The target is holo-[acyl-carrier-protein] synthase from Tenericutes bacterium ADurb.BinA155.

Target sequence: MAIGCDIVKMSRIKTDPDFVALILSEKEQAIYATRHNKIEFLAGHFAAKEAFLKALGTGLAGAPLKTIEILYQETGAPYIVYNKQQYAVSISHDGEYAMAVVTL

Starting nanobody (numbered sequentially, like the target): QVQLQESGGGLVQAGGSLRLSCAASGRTFRVKTIGWFRQAPGKEREFVAAINLLLDVTKYVDSVKGRFTISRDNSKNTVYLEMNSLKPEDTAVYYCGARTEFIYIPEDEGDYDYWGQGTQVTVSS

A model of the two together, with the target as the first chain:
């Protein structure tokens, strides 16, 4: 079992569309479009993707961020899809920070 | 801790080509950006090219755009700088640097946390 975690300061998050398109998949961008708090959403997704990469431990061969998808169950619970497999993730926010924990 | 080792330098005639390698070892999962810099005698180290590994984007200084290409081999923890149409002005020691914090594409050498020892490129006229 591998565990990854990451914490992201929200003030470091950019919302310009070109930057968003580099981080989020098309599916994630569709969800992003529906969310009120854009920065919080991006920070959580960025933290989750970084946590996932830490758990993988793949060296320089890390995956582009938009290939690691954070999607939501009907209950609102997040999960990760990568290479057609699903992984557990938990995301939390404080007003200044987002945090994610991933298990593989 | 990340260690970087450049290789592939040498002597080449103007108009020739070389491919430099930047091999990374240690805690390589932390590396977000690999940048190439160069330093000619009596000059400051200057930005050449960089790749942001998380975003899969590259940037080049204008003087090398169209002639140099940065790429990577995920299976070998290595980033390459393919240098074509070399000019005597490209003569320098080439260094690769690694950034472990997320910044889009840093061009300032002060933004890089780890450095290799350098590899000499000499372009004869």
């Amino acid at each position: 079992m591998a565990i990854g975690c990451d914490i992201v300061k929200m003030s470091r998050i950019k919302t310009d569309p070109d930057f968003v398109a580099l981080i989020l998949s098309e599916k994630e961008q569709a969800i992003y479009a529906t969310r009120h708090n854009k920065i919080e959403f991006l920070a959580g997704h960025f933290a989750a993707k970084e946590a996932f990469l830490k758990a993988l431990g793949t060296g320089l061969a890390g995956a582009p961020l938009k290939t690691i998808e954070i999607l939501y169950q009907e209950t609102g619970a997040p999960y990760i899809v990568y290479n057609k497999q699903q992984y557990a993730v938990s995301i939390s926010h404080d007003g200044e920070y987002a945090m994610a924990v991933v298990t593989l | 801790q990340v260690q970087l080792q450049e290789s592939g330098g040498g002597l080449v005639q103007a108009g020739g080509s070389l491919r430099l390698s930047c091999a990374a070892s240690g805690r390589t999962f932390r590396v977000k950006t690999i940048g190439w810099f160069r330093q000619a005698p009596g000059k400051e180290r200057e930005f050449v090219a960089a790749i942001n590994l998380l975003l899969d984007v590259t940037k080049y200084v204008d003087s090398v755009k169209g002639r140099f290409t940065i790429s990577r081999d995920n299976s070998k923890n290595t980033v390459y700088l393919e240098m074509n149409s070399l000019k005597p002005e490209d003569t320098a020691v080439y260094y690769c640097g690694a950034r472990t914090e997320f910044i889009y594409i840093p061009e300032d050498e002060g933004d890089y946390d780890y450095w290799g020892q350098g590899t000499q490129v000499t372009v004869s006229s």

All structures and effects on binding described here are computed, and none has been measured.

What happens with L53D, which puts an aspartate in place of a CDR2 leucine that rests against the target's L60? The predicted effect is strongly negative relative to the parent, meaning the best design so far, here the starting nanobody. The mutant cannot be placed on the target with confidence. A short, charged side chain probably pays for shedding water while giving L60 little nonpolar surface in return.

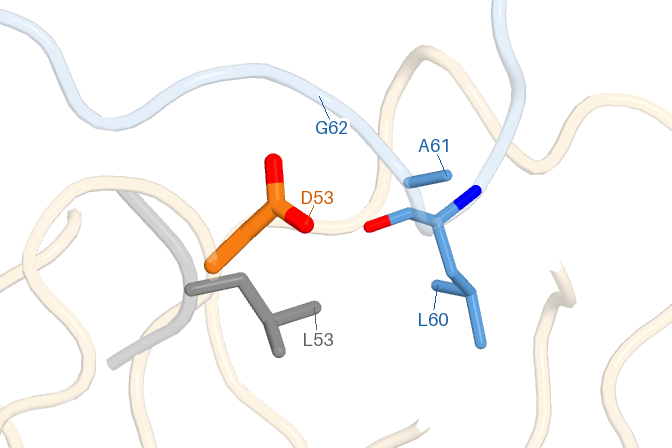
L53D, laid onto the parent's pose near target L60, A61 and G62, with the old side chain gray, the new one orange and target residues blue. These views use one predicted model apiece and draw its polar contacts as dashes; the text counts only contacts that most of the models share.

How does the nanobody respond to T28S together with F102L? In CDR1, T28 touches target G59 and L60, and in CDR3, F102 lies against target F19 and F46. Predicted binding is essentially unchanged, so the parent stays. S28 keeps only L60, while L102 still reaches both phenylalanines. This suggests that a nonpolar side chain at 102 can serve without being aromatic, although the two mutations are not separated.

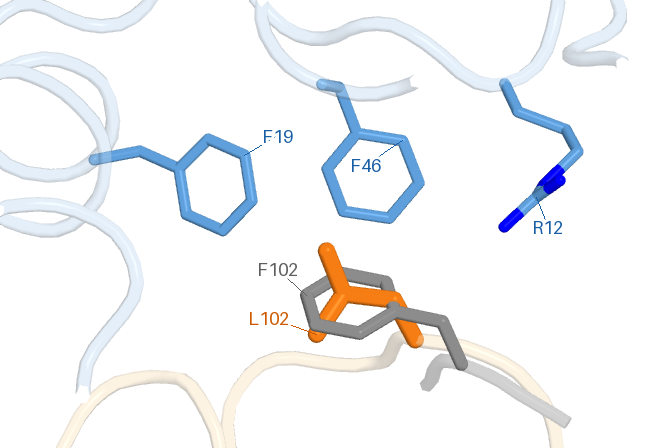
F102L beside target R12, F19 and F46.

What about the CDR2 pair L54K and V57F? L54 touches target L65 and shares a backbone hydrogen bond with it, while V57 contacts target L22. This mutant is predicted to bind far worse, and it yields no reliable pose. The new positive charge, the bulkier ring or both could be responsible, and neither mutation is kept.

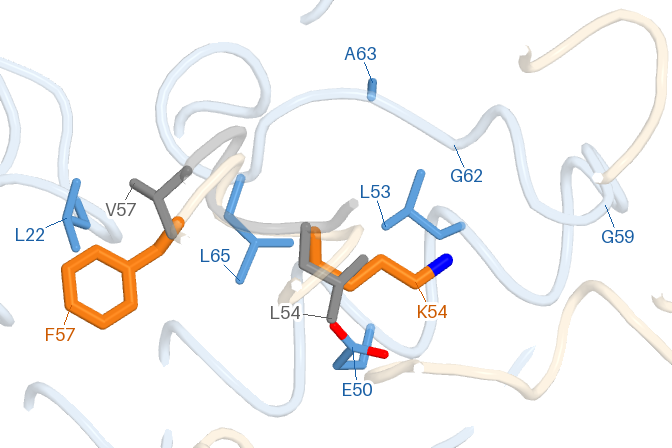
L54K and V57F with target L22, E50, L53 and L65 among the surrounding residues.

What does L54E do to that same leucine, the backbone and side-chain partner of target L65? It is predicted to strengthen binding, and the mutant becomes the parent. E54 preserves both interactions with L65 and also touches the target's L53, while binder T28 loses target G59. The glutamate's carbon stem may stand in for leucine. Its charge, however, sits near the like-charged target E50, so the contacts do not fully explain the gain.

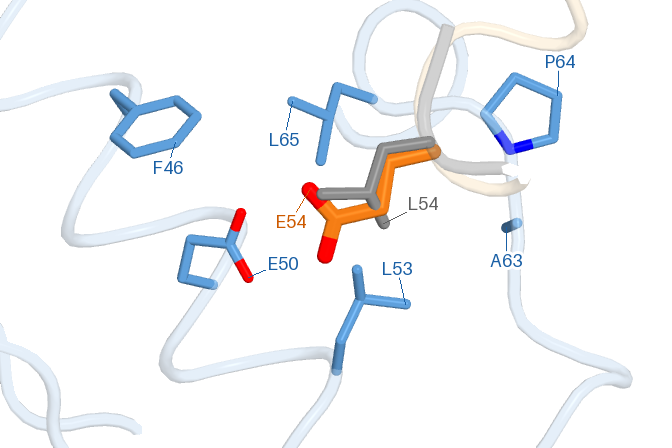
L54E near target F46, E50, L53 and L65.

What follows from K32S, at the CDR1 lysine that forms a salt bridge with target E50? The predicted effect is about neutral, and the parent is retained. S32 has no lasting contact, but binder R30 takes over the bridge, also pressing against the like-charged target K54. Binder F29, D56 and Y104 lose their contacts with target G57, P64 and L22, respectively. K32 may be dispensable because a neighbor can supply the positive charge.

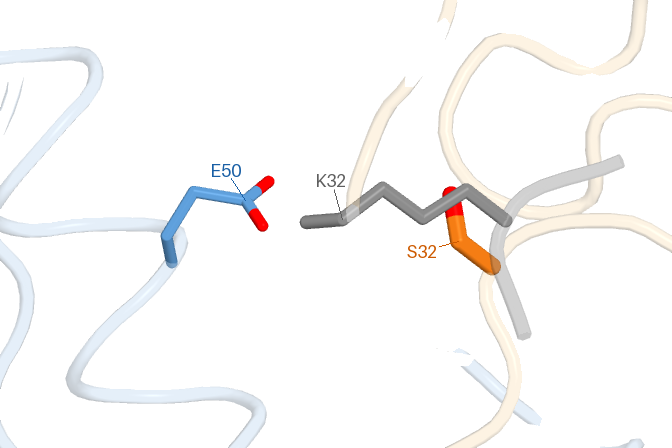
K32S and target E50.

How does L53R fare, with an arginine replacing the binder leucine that meets target L60? It is predicted to impair binding severely. R53 still touches L60, but binder F29 comes away from target G57. With aspartate also faring badly here, the likely lesson is that this nonpolar spot suits neither sign of charge.

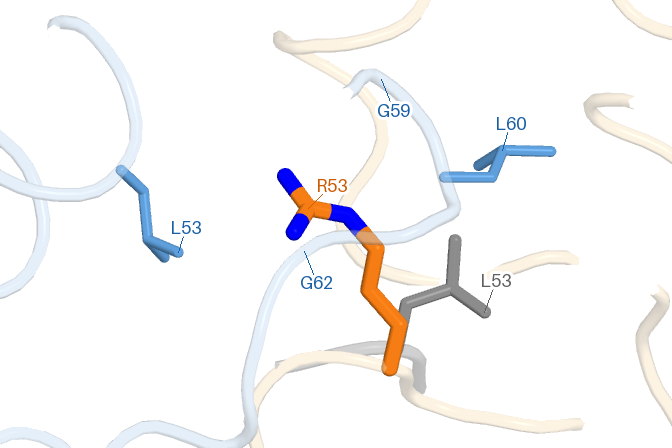
L53R among target L53, G59, L60 and G62.

And V31R, at a CDR1 valine that also leans on target L60? The mutant is predicted to bind much worse, and no dependable model of its complex emerges. Valine is compact and nonpolar, so a long, charged arginine plausibly crowds the site and disrupts the cluster of binder side chains around L60.

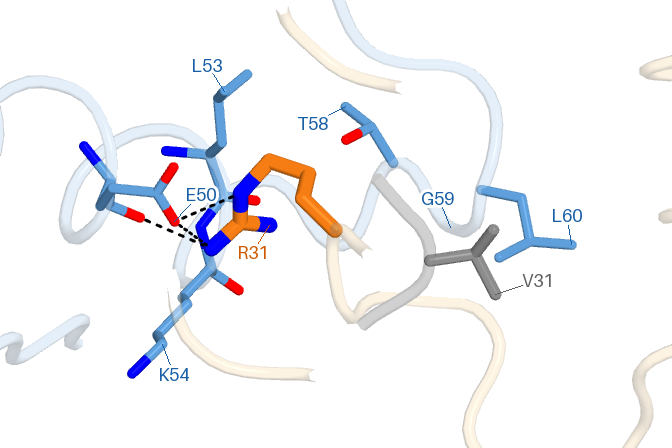
V31R near target E50, L53, K54 and L60.

What comes of D56Y, which puts an aromatic ring where a CDR2 aspartate touches target P64? The predicted effect is negative, so D56 stays. Y56 contacts target A63 as well as P64 and forms a hydrogen bond to the backbone of target A61, as does binder R72. These added contacts do not account for the loss, a reminder that a busier interface need not be a better one.

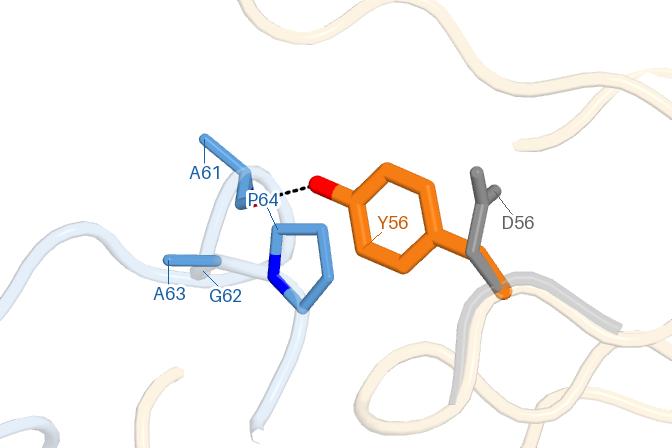
D56Y beside target A61, G62, A63 and P64.

What is the effect of Y104F, which removes the hydroxyl from a CDR3 tyrosine lying on target L22? Predicted binding hardly moves, and the mutation is not carried forward. F104 touches target F19 along with L22, and binder T28 regains target G59. The hydroxyl appears to contribute little here.

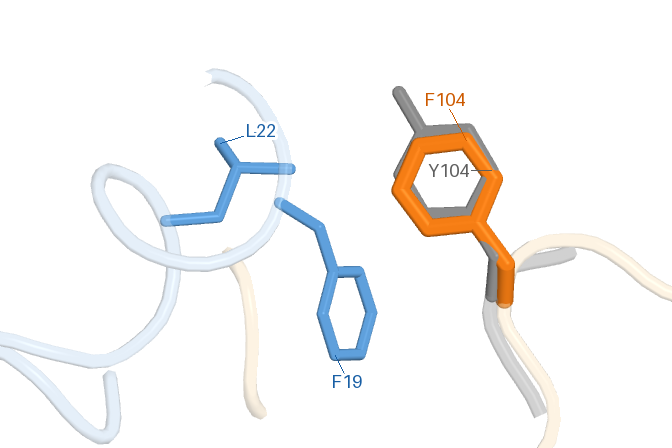
Y104F with target F19 and L22.

What if F29Y and F102Y add a hydroxyl to each of two rings? In the parent, F29 of CDR1 contacts target G57, and F102 contacts target F19 and F46. Together the mutations are predicted to weaken binding greatly. Y29 stays on G57, but Y102 trades both phenylalanines for target R12. Binder Y104 also loses target L22, while T28 picks up G59. The loss of nonpolar contact in CDR3 is a plausible cause, though this mutant cannot apportion the blame.

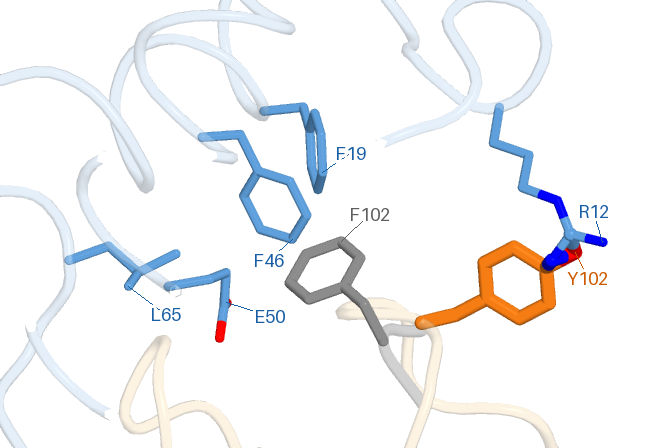
F102Y near target R12, F19, F46, E50 and L65.

Where do L53P and L55Y lead, given that these CDR2 leucines touch target L60 and L22, respectively? The predicted effect is sharply negative, and the binder's position becomes uncertain. Proline restricts the backbone and may distort the loop, while tyrosine may be too large for the space beside L22. Either could contribute.

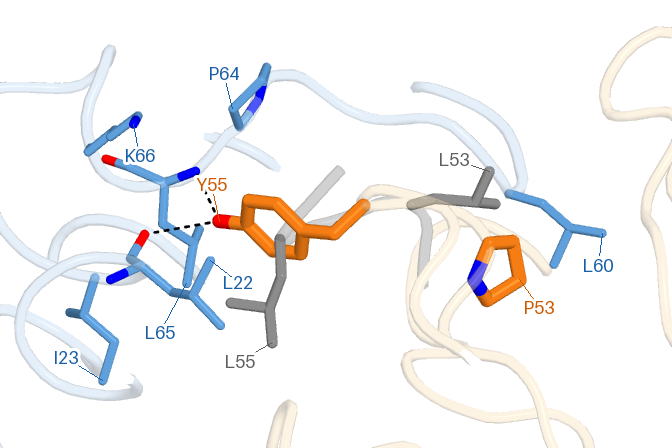
L53P and L55Y with target L22, I23, L60, P64, L65 and K66.

What does one extra methylene do in D56E, at the aspartate next to target P64? This mutant is predicted to bind better and becomes the parent, now carrying L54E and D56E. E56 still touches P64. Elsewhere, binder F29 gains a backbone hydrogen bond with target G59 and binder L53 reaches target A61, while framework residues A24 and N77 no longer rest on target L60. The longer, flexible acid may let the loops settle more favorably, in a way the rigid tyrosine does not.

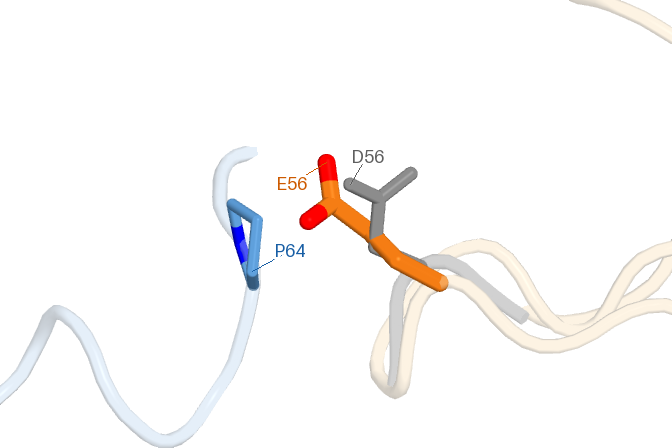
D56E and target P64.

What happens when E54R reverses the charge at the glutamate that holds target L65 and lies close to target E50? It is predicted to impair binding heavily. R54 keeps the L65 interactions, touches target L53 and E50, and forms a salt bridge with E50, while binder A24 and N77 return to target L60. But binder K32 loses its own bridge to E50, and F29 loses both target G57 and the hydrogen bond with G59. Arginine may compete with K32 and unseat CDR1, which would also fit the poor result of the mutant containing L54K.

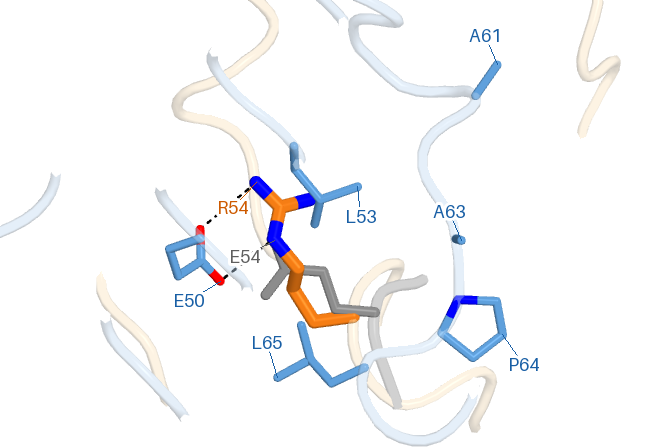
E54R among target E50, L53, A61, A63, P64 and L65.

How does V31T compare, replacing the valine on target L60 with a residue of nearly the same shape? The mutant is predicted to bind worse. T31 still touches L60 and the other contacts are unchanged, so polarity is the likely cost: a hydroxyl makes a poorer partner for leucine than a methyl group does. The arginine result points the same way.

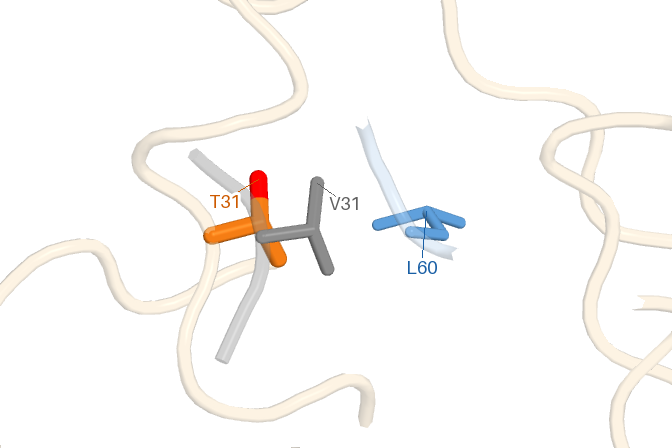
V31T against target L60.

What does F102Y do alone, at the ring that meets target F19 and F46? It is predicted to weaken binding. Y102 keeps F46 but exchanges F19 for target R12, and binder Y104 again loses target L22. The hydroxyl seems to draw the ring away from the nonpolar patch. This mutation probably accounts for part of the earlier double mutant's loss, though the parents differ.

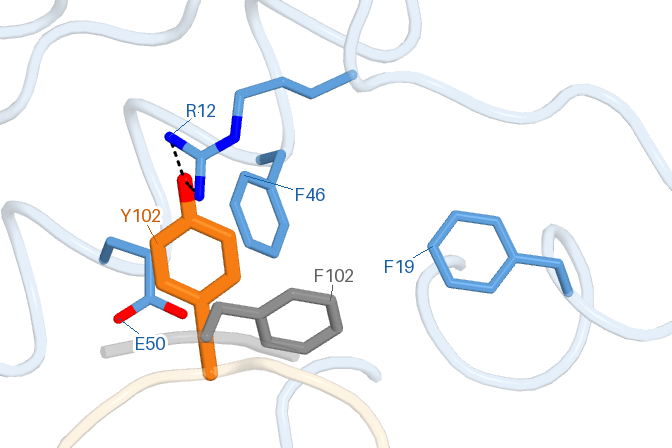
F102Y beside target R12, F19, F46 and E50.

What about L53W, a larger hydrophobic residue for the binder leucine that now touches target L60 and A61? The predicted effect is strongly negative. W53 retains only L60, binder T28 loses L60, and F29 loses its hydrogen bond with target G59. Binder N74 and N77 pick up contacts with target A61 and L60, respectively. The indole probably pushes CDR1 aside, suggesting that size matters here as well as charge.

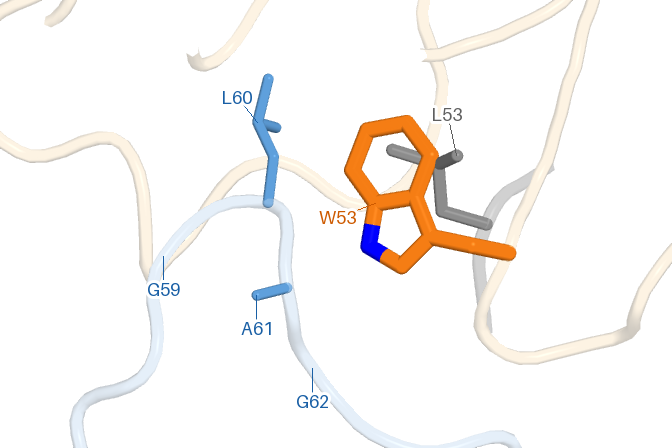
L53W near target G59, L60, A61 and G62.

What results from I103D and I105L, at two CDR3 isoleucines that make no stable contact with the target? The pair is predicted to improve binding, and both mutations join the parent. Neither new residue makes a lasting contact, so the interface offers no direct explanation. An effect on the shape or solvent exposure of CDR3 is possible, but it cannot be assigned to either mutation.

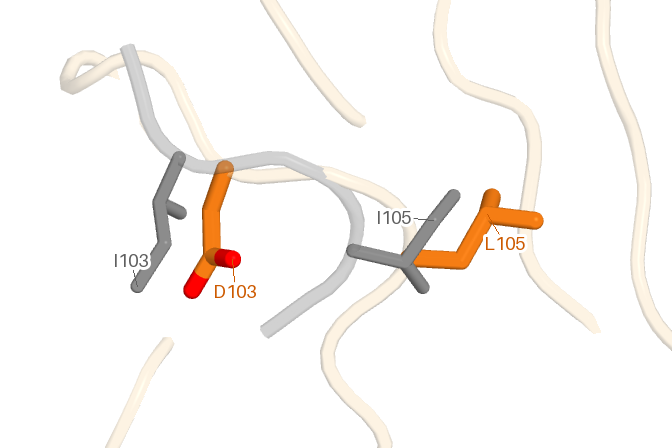
I103D and I105L, with no target residue close enough to be drawn.

How does T28R play out? In the current parent, T28 touches target L60, hydrogen-bonds to the backbone of target G59 and shares a backbone hydrogen bond with target A61. The mutant is predicted to bind far worse. The pose shifts, and R28 gives up all three interactions for a hydrogen bond to the backbone of target A55. Binder R30 replaces K32 at target E50, F29 moves from target G57 to G59, binder L53 loses A61, and A24 meets L60. Arginine is probably too long for a site that accommodates threonine and, in a double mutant, serine.

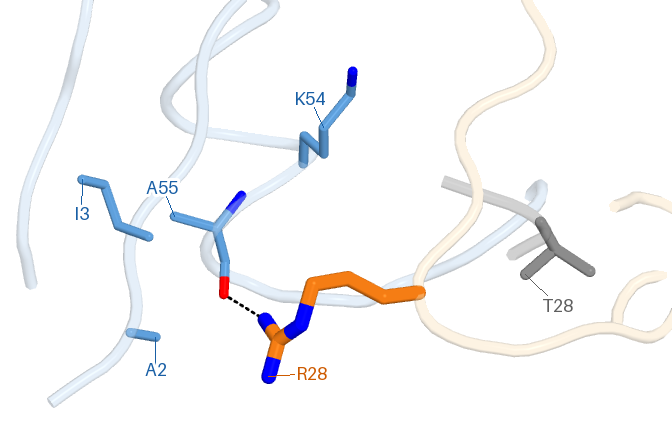
T28R near target A2, I3, K54 and A55, with the parent laid onto the mutant's pose.

What does F102I do in place of the ring on target F19 and F46? It is predicted to weaken binding substantially. I102 still touches both, but the backbone hydrogen bonds from binder T28 to target A61 and from F29 to G59 disappear, as does F29's contact with G57. Binder A24 and E54 gain contacts with target L60 and L53. Since leucine is tolerated alongside T28S in an earlier parent, isoleucine's branching close to the backbone may be what changes how the binder sits.

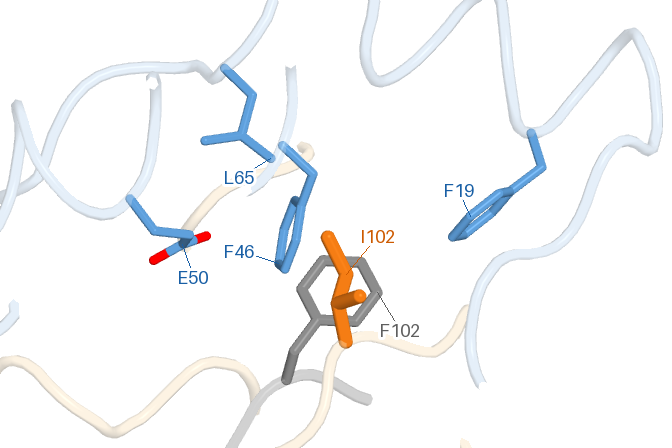
F102I with target F19, F46, E50 and L65.

The best design overall carries L54E, D56E, I103D and I105L. It is predicted to bind far better than the starting nanobody, with moderate confidence in the modelled interface.

Final sequence: QVQLQESGGGLVQAGGSLRLSCAASGRTFRVKTIGWFRQAPGKEREFVAAINLELEVTKYVDSVKGRFTISRDNSKNTVYLEMNSLKPEDTAVYYCGARTEFDYLPEDEGDYDYWGQGTQVTVSS

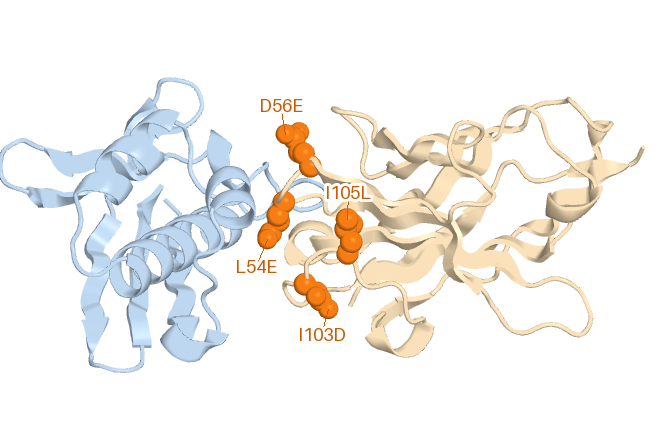
The final complex, with the target pale blue, the binder pale orange and side chains that differ from the start as orange spheres.

For this target, the predictions favor a close, mostly nonpolar fit around its L60: valine at binder position 31, leucine at 53, and a small residue such as threonine at 28, with the CDR1 backbone hydrogen-bonded to target G59 and A61. Target F19 and F46 are best met by phenylalanine, or perhaps leucine, at binder 102. Binder L55 and V57 cover target L22, though neither is tested alone.

The models also favor glutamates at binder 54 and 56, beside target L65 and P64, and a positive partner for target E50, supplied by binder K32 or R30. The D103 and L105 pair is favored without direct contact. The predictions argue against charge or extra bulk at binder 53, polar residues at 31, arginine at 28 or 54, tyrosine at 56, and tyrosine or isoleucine at 102. A new salt bridge or hydrogen bond appears to be a poor trade when it displaces CDR1 from the target loop around L60.